Engineer: The target is a putative endonuclease from Algoriphagus. Its site is a largely hydrophobic stretch of beta strand with neighbouring helices and loops, and the binder is a nanobody, numbered sequentially.

Target: MDEFVVYILFSPSTGKTYTGMTSDLITRFNFHNFKSTKGFTTRYRPWMVVFVEFFDSKKDALKREKELKSGKGRDWVKNYVLPNFH

Starting nanobody: QVQLVESGGGLVQTGGSLRLSCAASGRTFSILVVGWFRQAPGKEREFVSSIILIHGSTFYANSVKGRFTISRDNAKNTVYLQMNSLKAEDTAVYYCAAAVNKTLLLGIQEYYHYWGQGTQVTVSS

Analyst: All structures and binding changes here are computed, with no confirmation by measurement. The nanobody's CDR3 runs along the strand, with Lys102, Leu104 and Leu106 making backbone hydrogen bonds to target Phe54, Val52 and Val50. CDR1 and CDR2 also meet target Phe54, and CDR2 reaches the target's N-terminus.

Engineer: What does L104R/L106R/I108W do in CDR3?

Analyst: The modelled interaction gets weaker, with no reliable pose. The leucines originally cover target Val49 and Val52, and Ile108 meets target Asn84 and Phe85. Arginines probably suit those valines poorly, though no substitution is isolated.

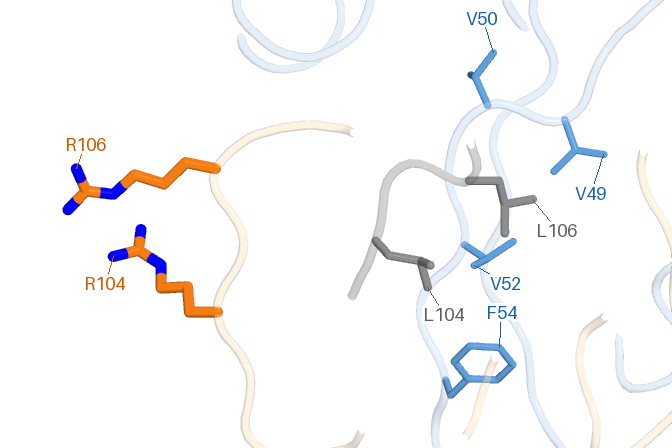
L104R/L106R overlaid on the earlier pose near target Val49 and Val52, with old side chains gray, new ones orange and target residues blue. These views use one predicted model apiece and draw its polar contacts as dashes; some don't hold up in repeat predictions, and the text doesn't count them.

Engineer: And L104Y alone?

Analyst: It is expected to reduce affinity. Leucine rests against target Val52, whereas the tyrosine variant cannot be placed confidently. A large ring may not fit beside the paired backbones.

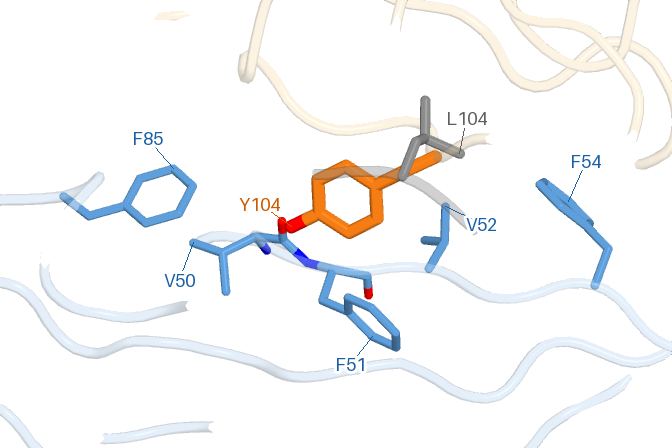
L104Y overlaid on the earlier pose near target Phe51, Val52 and Phe54.

Engineer: How about K102H?

Analyst: That weakens the modelled interaction. Lys102 forms a salt bridge with target Asp2, which a shorter, mostly neutral histidine would struggle to keep. The new contacts are uncertain.

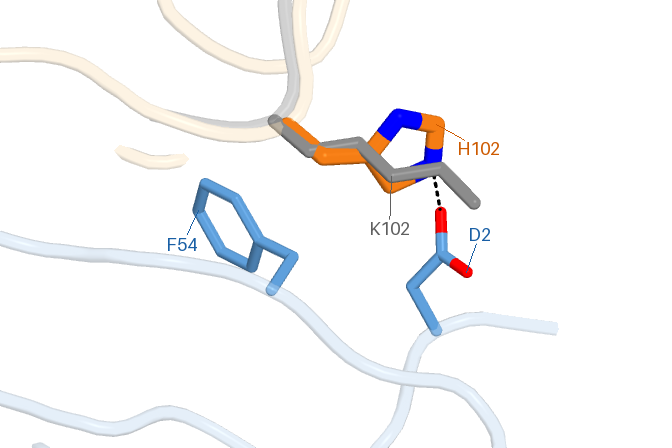
K102H beside target Asp2 and Phe54.

Engineer: What about a hydrophobic ring there, K102F?

Analyst: This too is expected to reduce affinity, and no dependable pose emerges. Phenylalanine gives up the flexible, positive side chain facing target Asp2. The starting nanobody remains the best design so far.

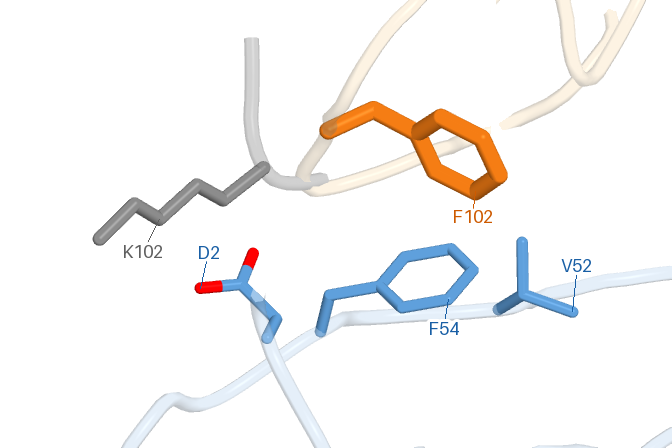
K102F with target Asp2, Val52 and Phe54.

Engineer: What happens with I54R in CDR2?

Analyst: The modelled interaction gets stronger, making this the best design so far. Isoleucine lies against target Met1, Asp2 and Glu3, while arginine hydrogen-bonds to the Met1 backbone. Binder Lys102 also gains a salt bridge to target Asp56. A positive, polar side chain plausibly suits this acidic corner.

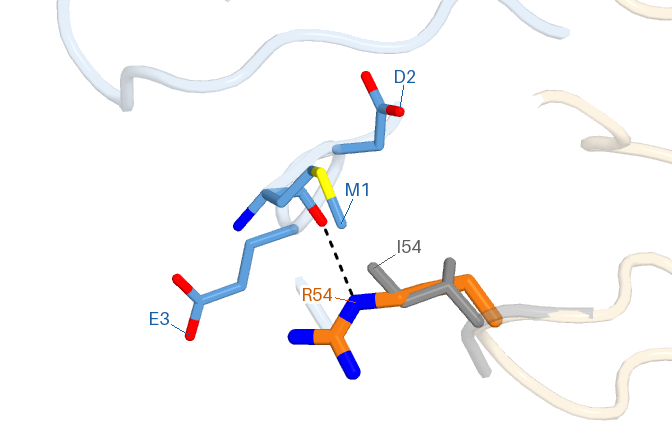
I54R beside target Met1, Asp2 and Glu3.

Engineer: With Arg54 kept, what does L105P do?

Analyst: Expected affinity is about the same, so leucine stays. Proline keeps this CDR3 position's contacts with target Phe51 and Val81 but loses Phe85, which binder Phe47 picks up. Binder Ser57 lets go of target Ile26, while binder Leu106 gains packing with target Val50. These and other shifts may cancel.

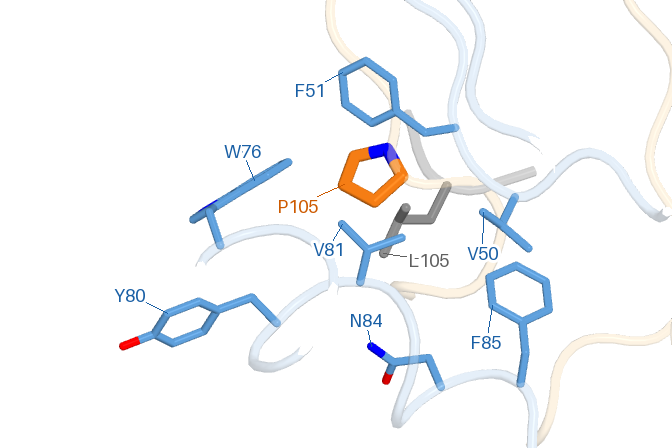
L105P among target Phe51, Val81 and Phe85.

Engineer: And H55K in CDR2?

Analyst: It is expected to enhance affinity and is carried forward. Histidine sits against target Val5 and Ser23, whereas lysine only grazes Glu3 and Ser23. Binder Phe59 and Leu105 gain contact with target Leu25 and Asn84, though the salt bridge to target Asp2 and the hydrogen bond to target Ile26 disappear. The contacts don't clearly explain the gain; attraction to the acidic N-terminus may contribute.

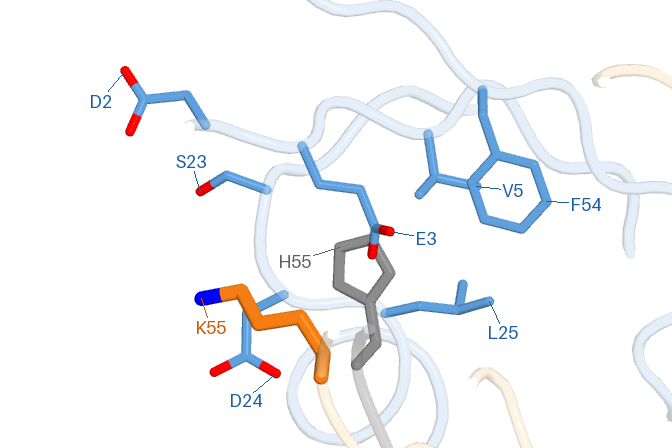
H55K near target Glu3, Val5 and Ser23.

Engineer: How does K102R compare?

Analyst: The modelled interaction is essentially unchanged. Both residues lie against target Phe54 and bond to its backbone. Arginine adds a salt bridge to target Asp56 without evident benefit, perhaps because water competes for exposed charges. Lysine stays.

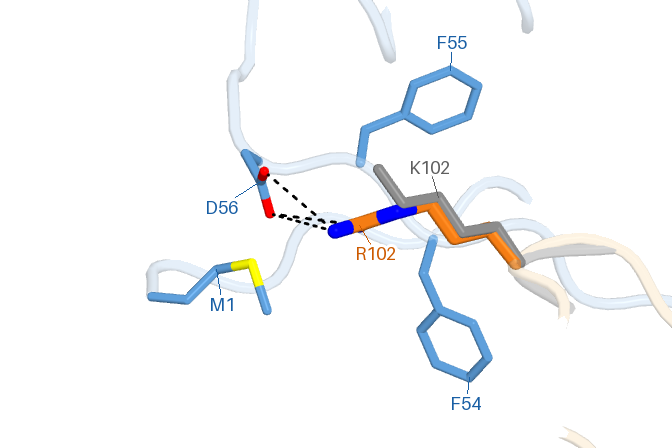
K102R beside target Phe54 and Asp56.

Engineer: What comes of K102V/T103N?

Analyst: A much weaker modelled interaction, with no trustworthy pose. Binder Thr103 normally touches target Phe51 and hydrogen-bonds to Glu53, next to where Lys102 meets target Phe54. Either substitution could unsettle this end of the strand pairing.

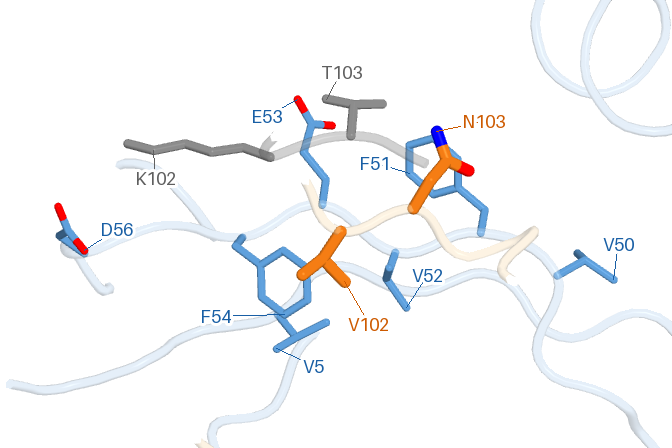
K102V/T103N overlaid on the earlier pose near target Phe51, Glu53 and Phe54.

Engineer: What about L106W?

Analyst: It is expected to reduce affinity sharply. Leucine fits against target Val49 and Val52 while its backbone bonds to Val50. The variant has no clear placement, and I infer that tryptophan is too bulky to let the backbones meet.

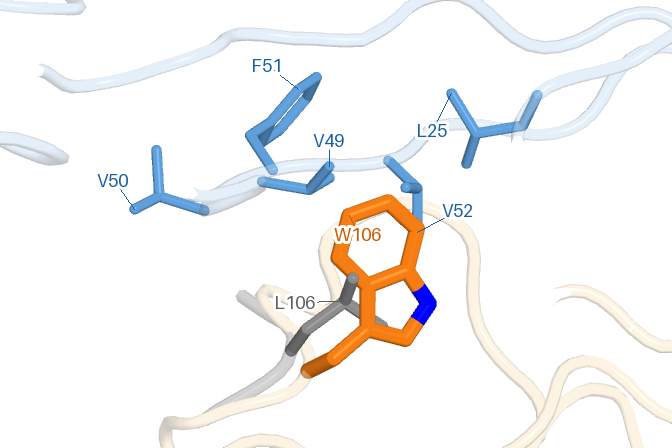
L106W overlaid on the earlier pose near target Val49, Val50 and Val52.

Engineer: And T103H/L105S?

Analyst: The modelled interaction gets far weaker, leaving the new contacts unresolved. Leu105 occupies a mostly hydrophobic patch of target Phe51, Val81, Asn84 and Phe85, which small, polar serine would cover poorly. Histidine may also forfeit threonine's bond to target Glu53, and the two effects can't be separated.

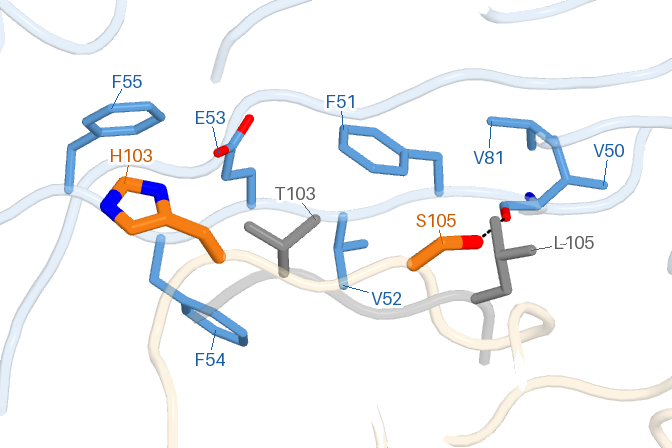
T103H/L105S with target Phe51, Glu53 and Val81.

Engineer: How does L104A/L105V/L106D fare?

Analyst: Expect greatly reduced affinity. The leucines cover target Val49, Phe51, Val52 and the nearby helix, and without them no convincing pose appears. Shrinking two and placing a charge against nonpolar surface could each cost packing. The best design so far still carries just I54R/H55K.

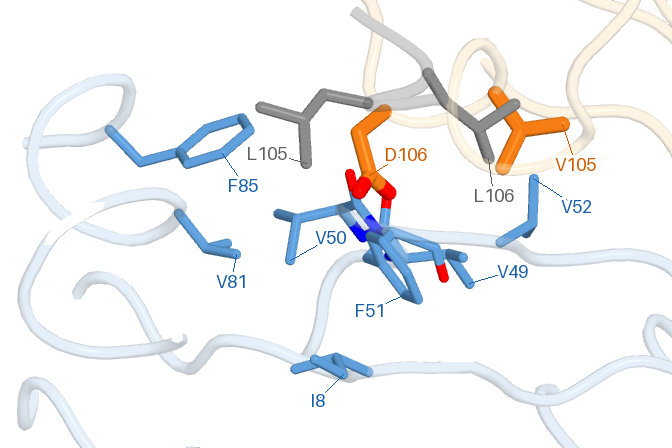
L105V/L106D overlaid on the earlier pose near target Val49, Phe51 and Val81.

Engineer: What does I52F/K102R do?

Analyst: Together they strengthen the modelled interaction, and both are kept. In CDR2, Ile52 touches only target Phe54, while phenylalanine also reaches target Leu25 and Val52. Arg102 preserves lysine's contacts. Binder Phe59 gains target Ile26, and binder Leu106 loses target Val52. Since K102R alone is neutral, the ring's wider coverage is the likelier cause, although the pair may cooperate.

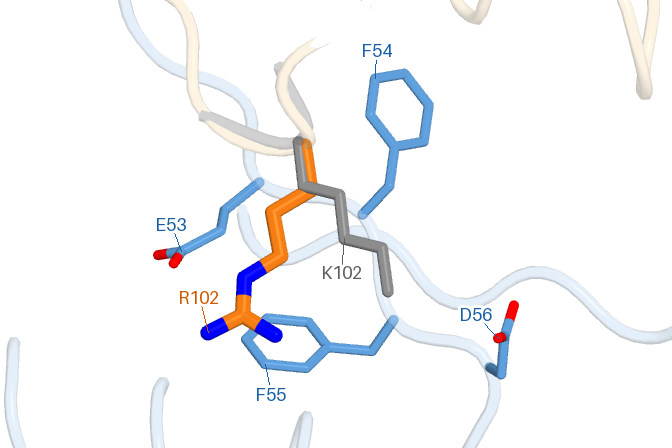
K102R beside target Glu53, Phe54 and Asp56.

Engineer: What about S57A/L104V/Y111S?

Analyst: The modelled interaction gets weaker, so none is kept. In CDR2, Ser57 rests on target Ile26, which alanine hardly reaches. Val104 retains leucine's contacts with target Val52, and binder position 111 has no lasting contact either way. Binder Leu105 also loses target Asn84. Thinner packing may be responsible, but no single cause is established.

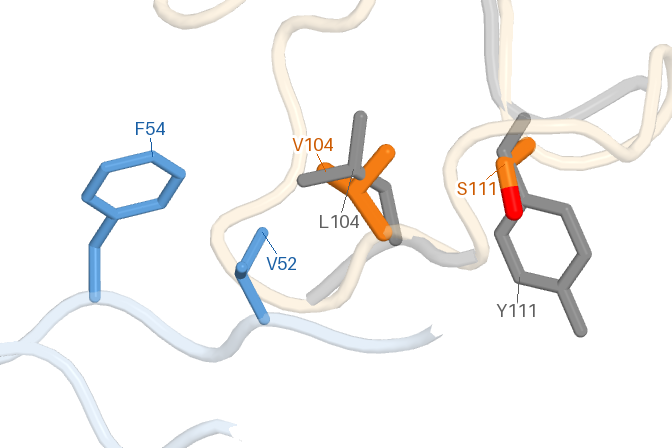
L104V/Y111S with target Val52 and Phe54.

Engineer: And R54W/R102K?

Analyst: That pair is expected to reduce affinity substantially. In the best design so far, Arg54 touches target Met1 and Glu3 and forms a salt bridge with Asp56; the variant's pose is uncertain. Lysine at 102 serves in earlier designs, so suspicion falls on bulky, uncharged tryptophan in the acidic corner, without proof.

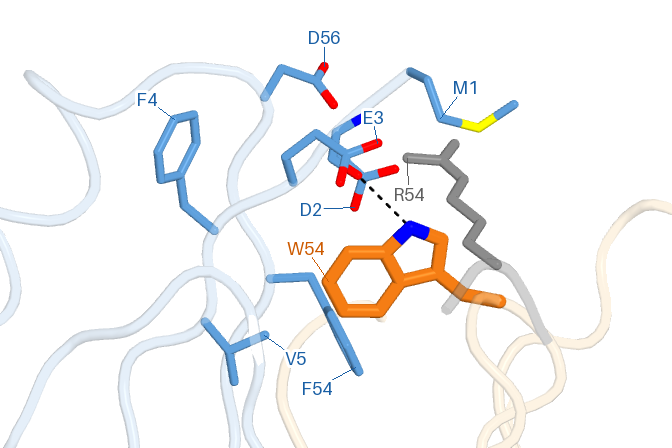
R54W near target Met1, Glu3 and Asp56.

Engineer: What happens with F59L/R102Q/L104I?

Analyst: The modelled interaction becomes much weaker, and the variant lacks a reliable pose. Binder Phe59 spans target Leu25, Ile26, Phe29 and Val49, a surface leucine may not cover. Glutamine also removes the charge beside target Phe54, and isoleucine changes the shape against target Val52. Any of these could matter.

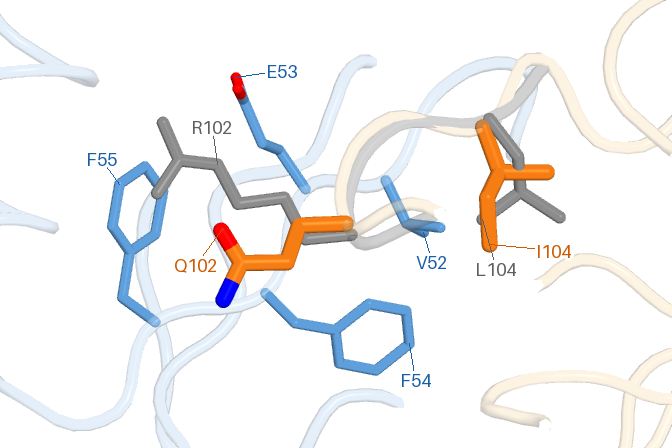
R102Q/L104I beside target Val52, Glu53 and Phe54.

Engineer: How about G107Y in CDR3?

Analyst: Expected affinity holds roughly level, so glycine stays. It has no persistent contact, whereas tyrosine reaches target Met48 and Phe85, and binder Ser57 regains its hydrogen bond to the target Ile26 backbone. The contacts don't explain why this brings no gain.

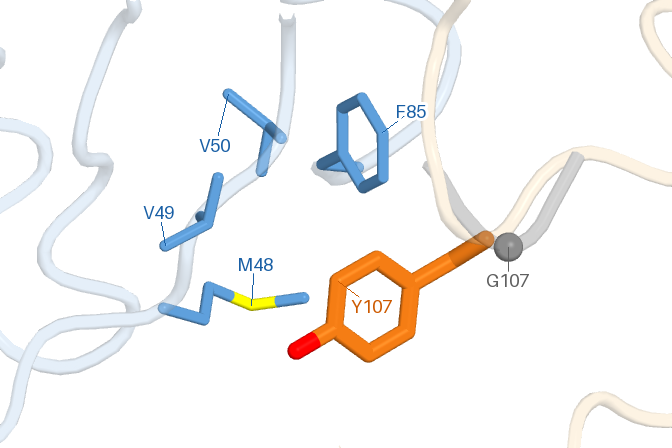
G107Y near target Met48 and Phe85.

Engineer: And L104V/G107Y/I108V?

Analyst: This combination is expected to enhance affinity and becomes the best design so far. Val104 keeps its hold on target Val52, Tyr107 covers target Met48 and Phe85, and Val108 keeps target Asn84 while releasing Phe85. Binder Arg102 and Leu106 gain target Glu53 and Val52, respectively. Binder Leu105 loses target Asn84 and Phe85, and binder Phe59 loses target Ile26. The smaller valines may let the loop settle around tyrosine, but the gain belongs to the set.

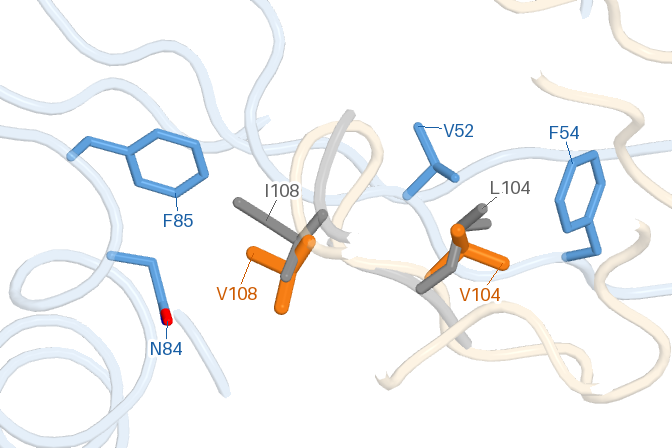
L104V/I108V with target Val52, Asn84 and Phe85.

Engineer: Which design is best overall?

Analyst: The one carrying I52F/I54R/H55K/K102R/L104V/G107Y/I108V. Its modelled interaction is far stronger than the starting nanobody's, and its interface is predicted with confidence.

Final nanobody: QVQLVESGGGLVQTGGSLRLSCAASGRTFSILVVGWFRQAPGKEREFVSSIFLRKGSTFYANSVKGRFTISRDNAKNTVYLQMNSLKAEDTAVYYCAAAVNRTVLLYVQEYYHYWGQGTQVTVSS

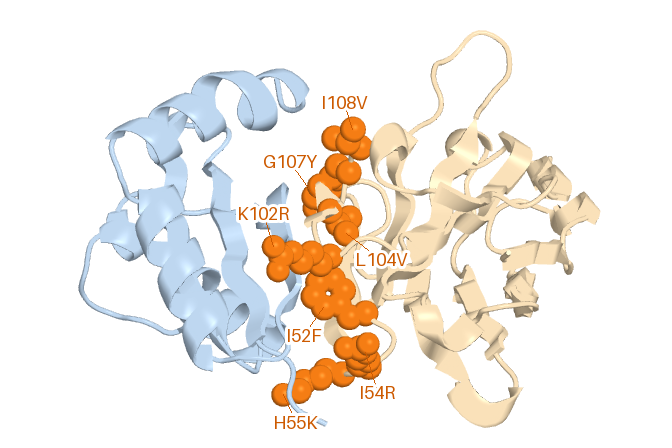
The final complex, with the target pale blue, the binder pale orange and side chains that differ from the start as orange spheres.

Engineer: What does this target want from a binder?

Analyst: The predictions favor a CDR3 that pairs its backbone with target Val50, Val52 and Phe54. Along that binder segment, they favor lysine or arginine at 102, threonine at 103 facing target Glu53, leucine or valine at 104, and leucine at 106. Position 105 takes leucine or proline against target Phe51 and Val81. Tyrosine at 107 is neutral alone but favored together with valines at 104 and 108.

In CDR2, they favor designs with phenylalanines at 52 and 59 over the hydrophobic surface around target Leu25, and positive side chains at 54 and 55 near the acidic N-terminus. Binder Leu32 and Val33 complete the packing on target Phe54.

They disfavor histidine or phenylalanine at binder position 102 and large aromatics at 104 or 106. Charged or small polar residues at 104 through 106, and tryptophan at 54, also look unfavorable, though that evidence comes only from combined substitutions.